Substitutions in a minibinder against cysteine dioxygenase

The starting design was a 70-residue minibinder that laid two helices against its target, a type I cysteine dioxygenase from Pseudonocardiaceae. Nothing was measured in the lab: all structures and binding outcomes here are computational predictions.

Target sequence: MLPVRHLRRLVDDIAKSPEIWLSAVRFDLDHRYCLRLRRDDQHEVWLICWDIGQDTLLHDHGGSVGAFAIARGALMEDFGTINSATLRTRRHPTGTAVGFGADYLHNLVNVGMDPTISIHAYSPPLRVMNFYCWLPTGTHHLRAIECDTPEPDTTLLEAQAATLHQP

Starting binder sequence: MKKSIAYRKLNAFGLKIGKEYGMDEDQLLLAKFRSFKEIKRNGIDVTKMTDKELEELANELESIFEEVAQ

A model of the two together, with the target as the first chain:
């Protein structure tokens, strides 16, 4: 497992080097487009392209630490840890780079006027993502999904989360 | 319709609403983020909506814009 500050520096450097990713940029109109740029035994790096309204559910990274950087556009984030009493919100404009530990929970969404491009790294490479929803009583675990991409199908979990919110 | 197409249409209606309230870019972004969360919390599937239904949804969410503008 690589240090978080190394991963943060790595994604920041890649995000600021468009020759690495620009020709690989694609946008899918239904879901995020994810392309693995790099992988070894210790880490992986992903290009993620967000059209407007594309998001993730609240999740962790199954014990991996990570980082992300905004190469173009912006993302809104709700974040905390599994034991947080409340989630906090922050905006990440172009040039932002963020590192996070194994207990980090977050969701990200592009609600801006333009498509967004971000660079993400995980150490070790992703194997599982846990998904949650936030209720007045705290975080509620929905499901662990075994995955080797940051874009597993969460359609059923989104419906489940909506049902759990009280009328 | 495709998810990003639906949200582009909602953004167009939201921009019109924000203009009526004299909102700046930061206010618009916050209102859109709160609107996005409200749509998800209520299980609304924008990909199943017509243009007219998306306009009606934007009008229902106008109160979020009004609240942020204050």
């Amino acid at each position: 497992m690589l240090p978080v500050r190394h991963l943060r520096r790595l994604v920041d450097d890649i995000a600021k080097s468009p020759e690495i990713w620009l020709s690989a940029v694609r946008f899918d109109l239904d879901h995020r487009y994810c392309l693995r740029l790099r992988r070894d035994d210790q880490h992986e790096v992903w290009l993620i392209c967000w059209d407007i309204g594309q998001d993730t559910l609240l999740h962790d990274h199954g014990g991996s630490v990570g980082a992300f950087a905004i190469a173009r556009g912006a993302l809104m984030e709700d974040f905390g840890t599994i034991n947080s009493a409340t989630l906090r919100t922050r905006r990440h404009p172009t040039g932002t780079a963020v590192g996070f530990g194994a207990d980090y929970l977050h969701n990200l969404v592009n609600v801006g006027m333009d498509p967004t491009i971000s660079i993400h790294a995980y150490s070790p490479p992703l194997r599982v993502m846990n998904f949650y929803c936030w209720l007045p009583t705290g975080t509620h675990h929905l499901r662990a999904i075994e995955c080797d991409t940051p874009e597993p199908d969460t359609t059923l979990l989104e419906a489940q989360a909506a049902t759990l919110h009280q009328p | 319709m495709k998810k990003s197409i639906a949200y582009r249409k909602l953004n167009a209606f939201g921009l019109k609403i924000g203009k009526e309230y004299g909102m700046d870019e930061d206010q618009l972004l916050l209102a859109k983020f709160r609107s996005f969360k409200e749509i998800k919390r209520n299980g609304i599937d924008v990909t199943k909506m017509t243009d007219k239904e998306l306009e009606e949804l934007a009008n229902e969410l106008e109160s979020i814009f009004e609240e942020v503008a204050q």

The binder's first helix and the short loop before it lay along target loops carrying L29, D30, D51 to D55, G112 and M113. Its second helix crossed a patch formed by target M76, D78, T89, R91, V109 and V111, then reached toward E158 and H165. Each candidate below made one substitution in the baseline, the best design up to that point.

1. F33K, in the binder's second helix, scored far below the baseline. The phenylalanine had rested against target M76, D78, T89, V109 and V111, a largely nonpolar surface with an acid at its edge. With lysine there, the model could not place the binder with confidence. A nearby aspartate can make lysine look attractive, but losing the ring and pushing a charge among methionine and valines probably cost too much.

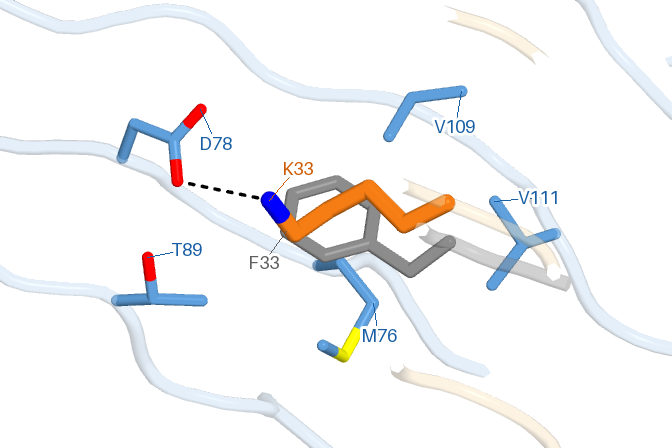
F33K beside target M76, D78, T89, V109 and V111, with the old side chain in gray, the new one in orange and the target's residues in blue. Only one of the repeated predictions is pictured each time, with dashes for its possible hydrogen bonds; the text follows the consensus of the predictions, so the two can differ.

2. L15W, in the first helix, left predicted binding about the same. Neither side chain kept steady contact with the target, so the larger ring added no interface. Elsewhere, binder K3 gained a hydrogen bond to the backbone of target G53, while binder S4, K32 and F33 each lost a contact. Leucine stayed.

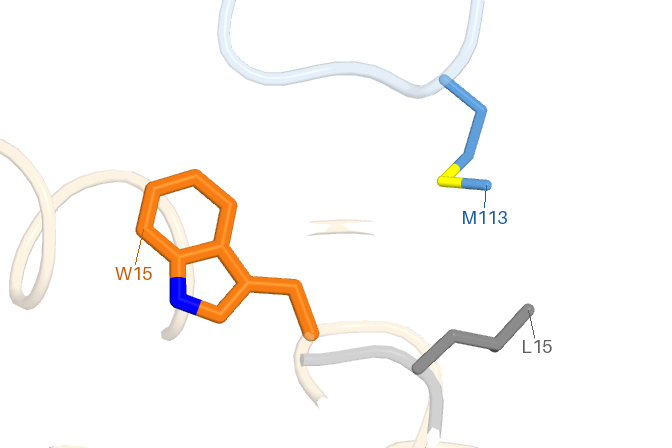
L15W, shown with target M113.

3. F33S was predicted to bind more weakly than the baseline. Of the residues the phenylalanine had covered, serine touched only target M76. Binder K37 picked up a hydrogen bond to target T89, evidently too little to compensate. Together with the lysine result, this suggested that the patch needed a broad nonpolar side chain, and F33 was kept.

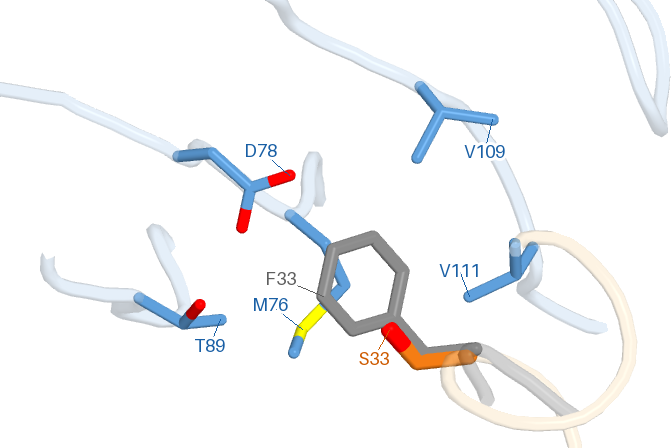
F33S among target M76, D78, T89, V109 and V111.

4. R41K, near the end of the second helix, scored level with the baseline. Lysine leaned on target H165 as arginine had, and added a backbone hydrogen bond to target Q166, while binder F33 lost touch with target V111. Either long, positive side chain seemed able to serve here, and arginine remained.

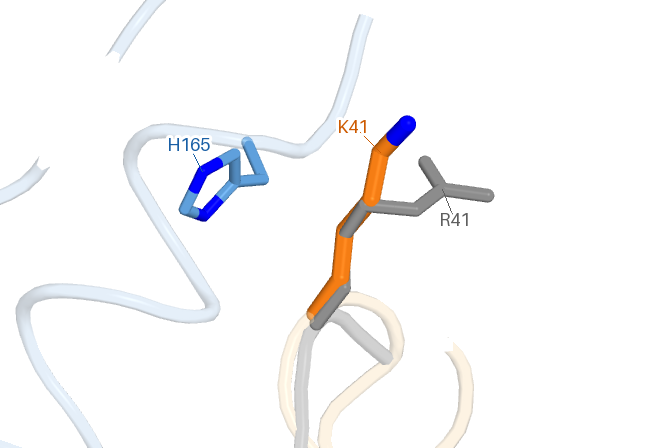
R41K next to target H165.

5. With Y7L, in the first helix, predicted binding was weaker. Tyrosine had lain across target I52 and G53, whereas leucine reached only I52. Binder K2 also lost its salt bridge to target D30, and binder S4 its hydrogen bonds to the backbone of target L29. Glycine leaves the backbone exposed for a flat ring to lie on, and that fit may have steadied this end of the helix. Tyrosine was retained.

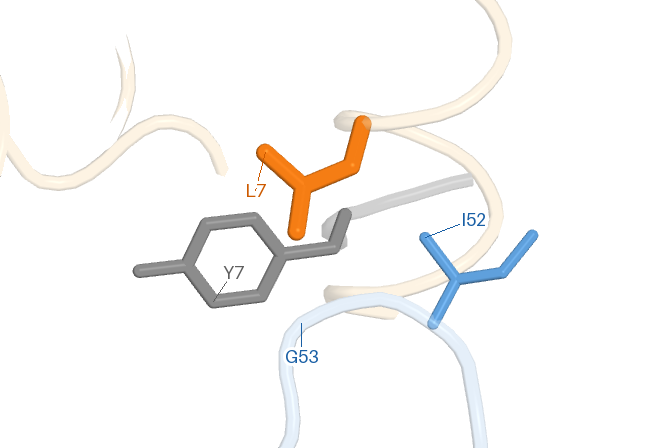
Y7L against target I52 and G53.

6. L29M, in the binder's second helix, scored above the baseline. Leucine had touched target R91 and V111, and methionine kept both while reaching M76 and G112. Binder R8 and N11 gained hydrogen bonds to the backbone of target M113 and V111, respectively, and binder E25 formed a salt bridge with target R91, although binder S4 lost its hydrogen bonds to target L29. The flexible, unbranched methionine may have fitted where leucine's fork was awkward. M29 entered the baseline.

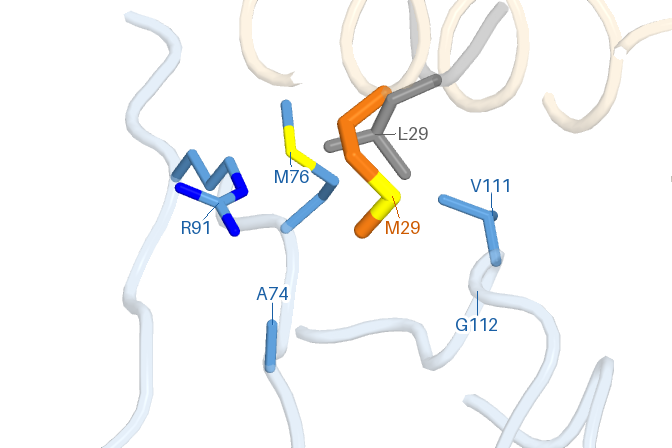
L29M with target A74, M76, R91, V111 and G112.

7. K3L, at the start of the first helix, was predicted to bind more tightly. The lysine had paired with target D55 in the starting design, but in this baseline it only grazed D30, I52, G53 and D55. Leucine settled against target D30 and made a backbone hydrogen bond to it. Next door, binder S4 regained its packing and hydrogen bonds with target L29, while giving up a hydrogen bond to D51, and binder R8 lost its bond to target M113. Replacing an underused charge with a compact nonpolar group seemed to seat the helix end better. L3 joined M29 in the baseline.

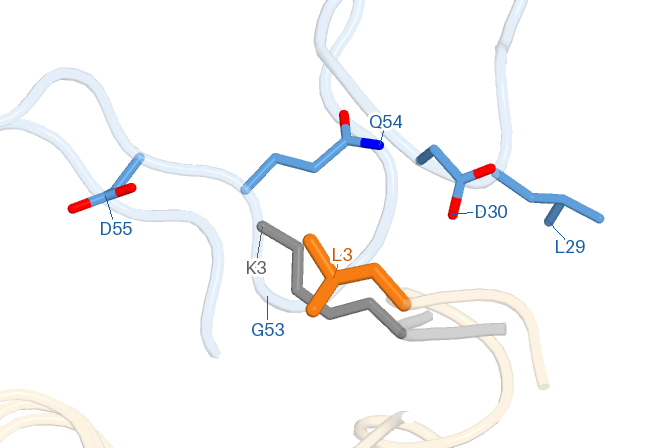
K3L near target L29, D30, G53, Q54 and D55.

8. S4A, in the first helix, weakened predicted binding. Serine had hydrogen-bonded to target Q54 and to the backbone of L29 and I52, and had nestled against L29, D51 and I52. Alanine kept the backbone-to-backbone bond with L29 and still touched L29 and D51, but the rest disappeared, as did binder I5's contact with target L29. The hydroxyl probably helped tie the binder to both target loops at once, so serine stayed.

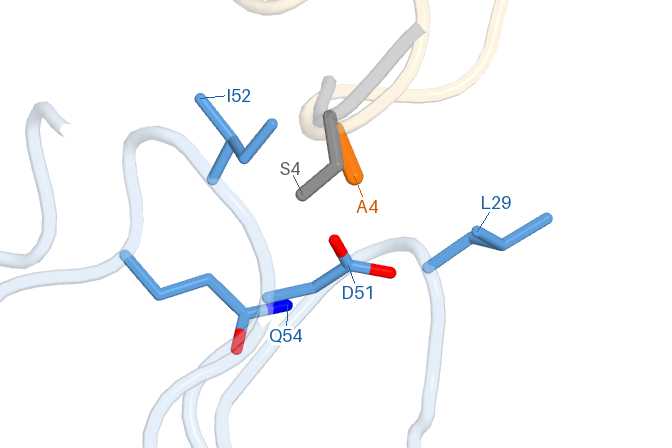
S4A amid target L29, D51, I52 and Q54.

9. K32L, in the second helix, made no real difference to predicted binding. Leucine still touched target V111 but lacked lysine's hydrogen bond to that residue's backbone. Binder R8 recovered its bond to target M113, and binder K37 stopped packing against target D78. The lysine's hydrogen bond appeared dispensable, but removing it brought no advantage, and K32 remained.

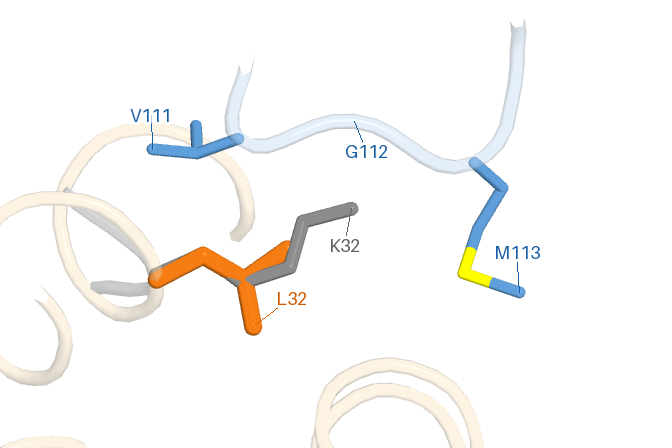
K32L beside target V111, G112 and M113.

10. M29L, which restored the binder's original residue, scored far below the baseline. Methionine had spanned target M76, R91, V111 and G112, while leucine now touched only R91. Leucine had thus trailed methionine with either lysine or leucine at binder position 3, consistent with its branched shape fitting this spot poorly. The contacts alone did not explain why the drop was so large. M29 was kept.

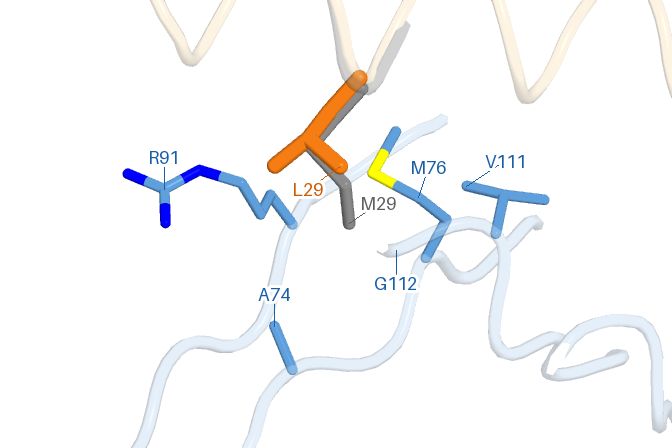
M29L with target A74, M76, R91, V111 and G112.

11. For G18A, in the first helix, predicted binding was essentially unchanged. Neither residue made lasting contact with the target, though binder N11 lost its hydrogen bond to the backbone of target V111. Alanine generally favors a helix more than glycine does, but no benefit showed here, and the glycine stayed.

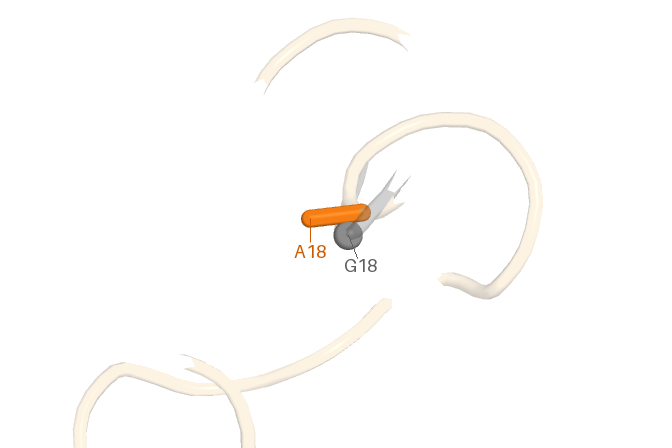
G18A, with no target residue near enough to be drawn.

12. K2R, in the binder's opening loop, scored about the same as the baseline. Arginine preserved the salt bridge with target D30 and the contact with target L29, and added some packing against D30. Both side chains offered the aspartate a positive charge on a long arm, which probably made them interchangeable. Lysine was retained.

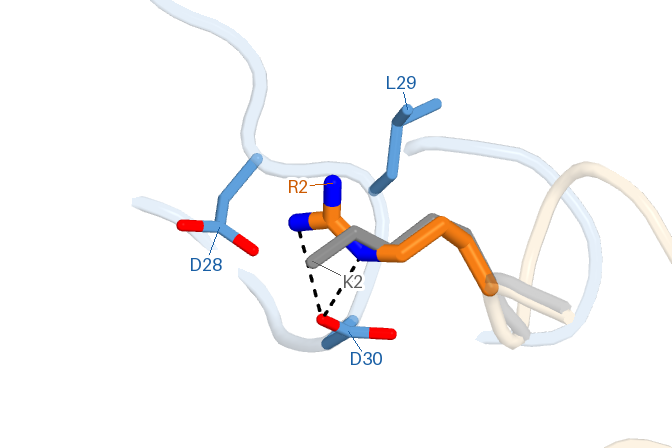
K2R near target D28, L29 and D30.

13. I5L, in the first helix, neither strengthened nor weakened predicted binding appreciably. Isoleucine had touched target L29, and leucine had no consistent target contact. That small nonpolar contact apparently contributed little, and the baseline kept I5.

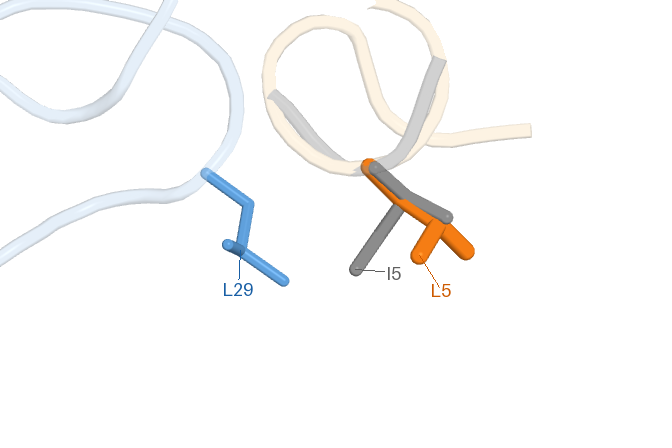
I5L alongside target L29.

14. L3F was predicted to bind more weakly. Phenylalanine lay against target G53, abandoning leucine's packing and backbone hydrogen bond with D30. Binder Y7 gained a contact with target V111, but binder S4 lost its backbone-to-backbone bond with target L29 and its packing on L29 and D51. Being nonpolar was evidently not enough at position 3, where the bigger ring seemed to draw the helix end away from its hold. Leucine stayed.

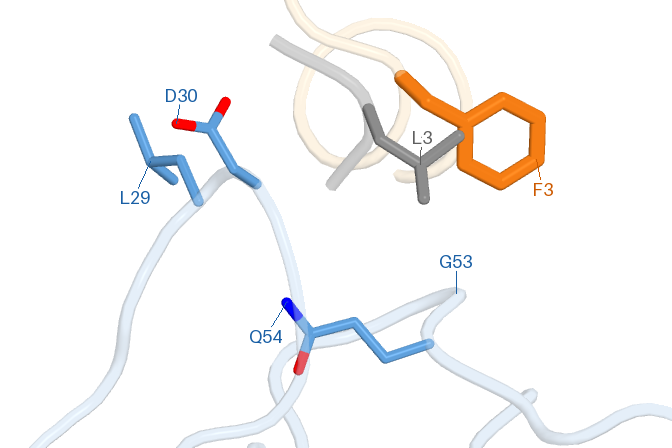
L3F with target L29, D30, G53 and Q54.

15. Y7M scored below the baseline. Methionine touched target I52 and G53, just as tyrosine had, but its neighbors shifted. Binder K2 lost its salt bridge with target D30, and binder L3 let go of D30 and touched target G53 instead. Both replacements for Y7 had now broken that salt bridge, suggesting that the tyrosine helped position the binder's N-terminus in addition to covering the surface beneath it. Y7 was kept.

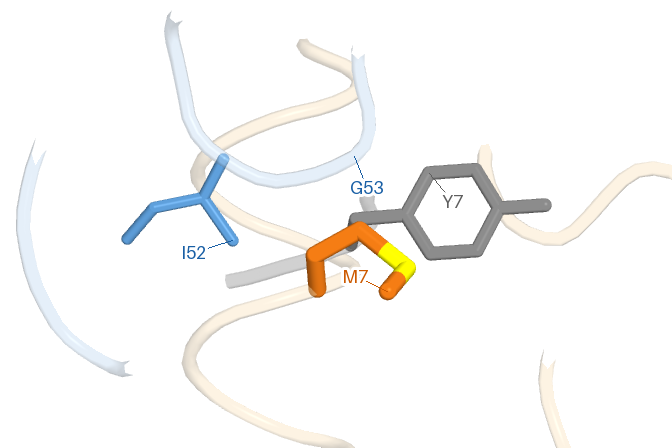
Y7M over target I52 and G53.

16. With M29A, predicted binding stayed close to the baseline's. Alanine only brushed target M76, R91 and V111, where methionine had packed against these and G112, and binder F36 lost contact with target V111. Shedding so much contact at no clear cost argued against methionine's extra reach as the main reason it had beaten leucine. More likely, leucine was an obstacle that both alternatives avoided, although the contacts did not establish this. M29 remained.

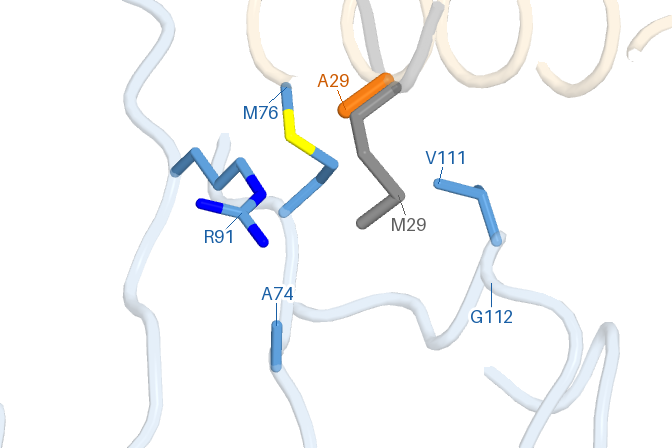
M29A with target A74, M76, R91, V111 and G112.

17. G43A, in the loop after the second helix, scored on a par with the baseline. Glycine had skimmed target A162, and alanine skimmed A162 and Q166. An added methyl group at this fringe of the interface seemed to find little to hold, and glycine was retained.

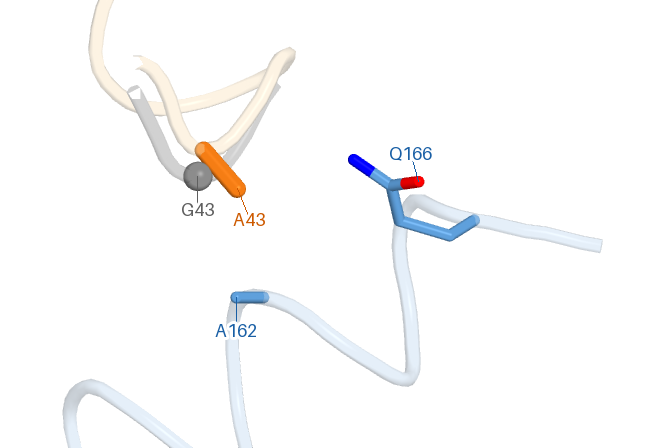
G43A near target A162 and Q166.

18. N42S, at the end of the second helix, left predicted binding much as it was. Asparagine and serine each made only glancing contact with target Q166, so the swap between two small polar residues probably had little to disturb. Asparagine stayed.

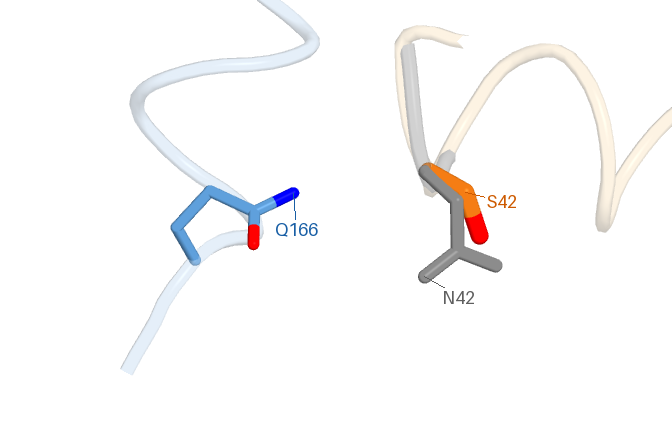
N42S next to target Q166.

The best design overall carried just two substitutions, K3L and L29M. It scored far above the starting design, and the model was confident in its interface.

Final binder sequence: MKLSIAYRKLNAFGLKIGKEYGMDEDQLMLAKFRSFKEIKRNGIDVTKMTDKELEELANELESIFEEVAQ

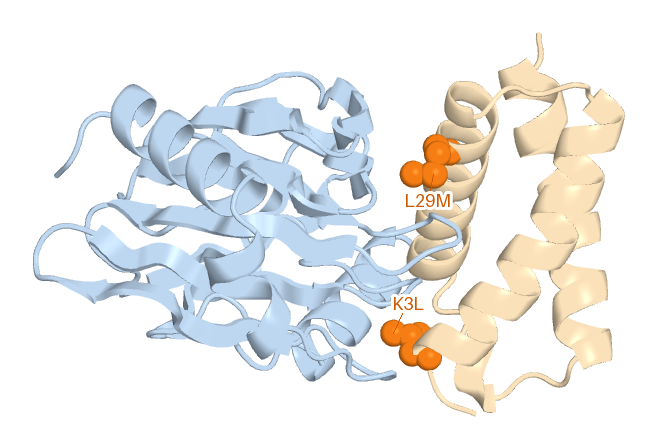
The whole final complex, with the target in pale blue, the binder in pale orange and the side chains that differ from the start as orange spheres.

For this target, the predictions favored a large nonpolar side chain at binder position 33, where phenylalanine covered the patch around target M76, T89, V109 and V111. Serine there was costly and lysine much more so. Nearby, at position 29, they favored methionine, tolerated alanine and argued against leucine, so fit appeared to matter more than bulk.

At the binder's N-terminal end, the predictions favored leucine at position 3 against target D30, over either lysine or phenylalanine. They also favored serine at position 4, with its hydroxyl among the target's loops, over alanine, and tyrosine at position 7, lying across target I52 and G53, over leucine or methionine. Either positive residue suited position 2, opposite target D30.

The final model also paired binder R8 with target D51, D26 with R91, K37 with D78, and K40 with D55 and E158, while binder F36 rested on target G53, D55, V109 and V111 and binder N11 bonded to the target backbone. These binder positions were never varied, so their importance remained untested. The substitutions tried at 5, 15, 18, 32 and 41 to 43 changed little. What the predictions favored most clearly was keeping both aromatic rings at 7 and 33, preserving the N-terminal hold on target L29 and D30, and avoiding leucine at binder position 29.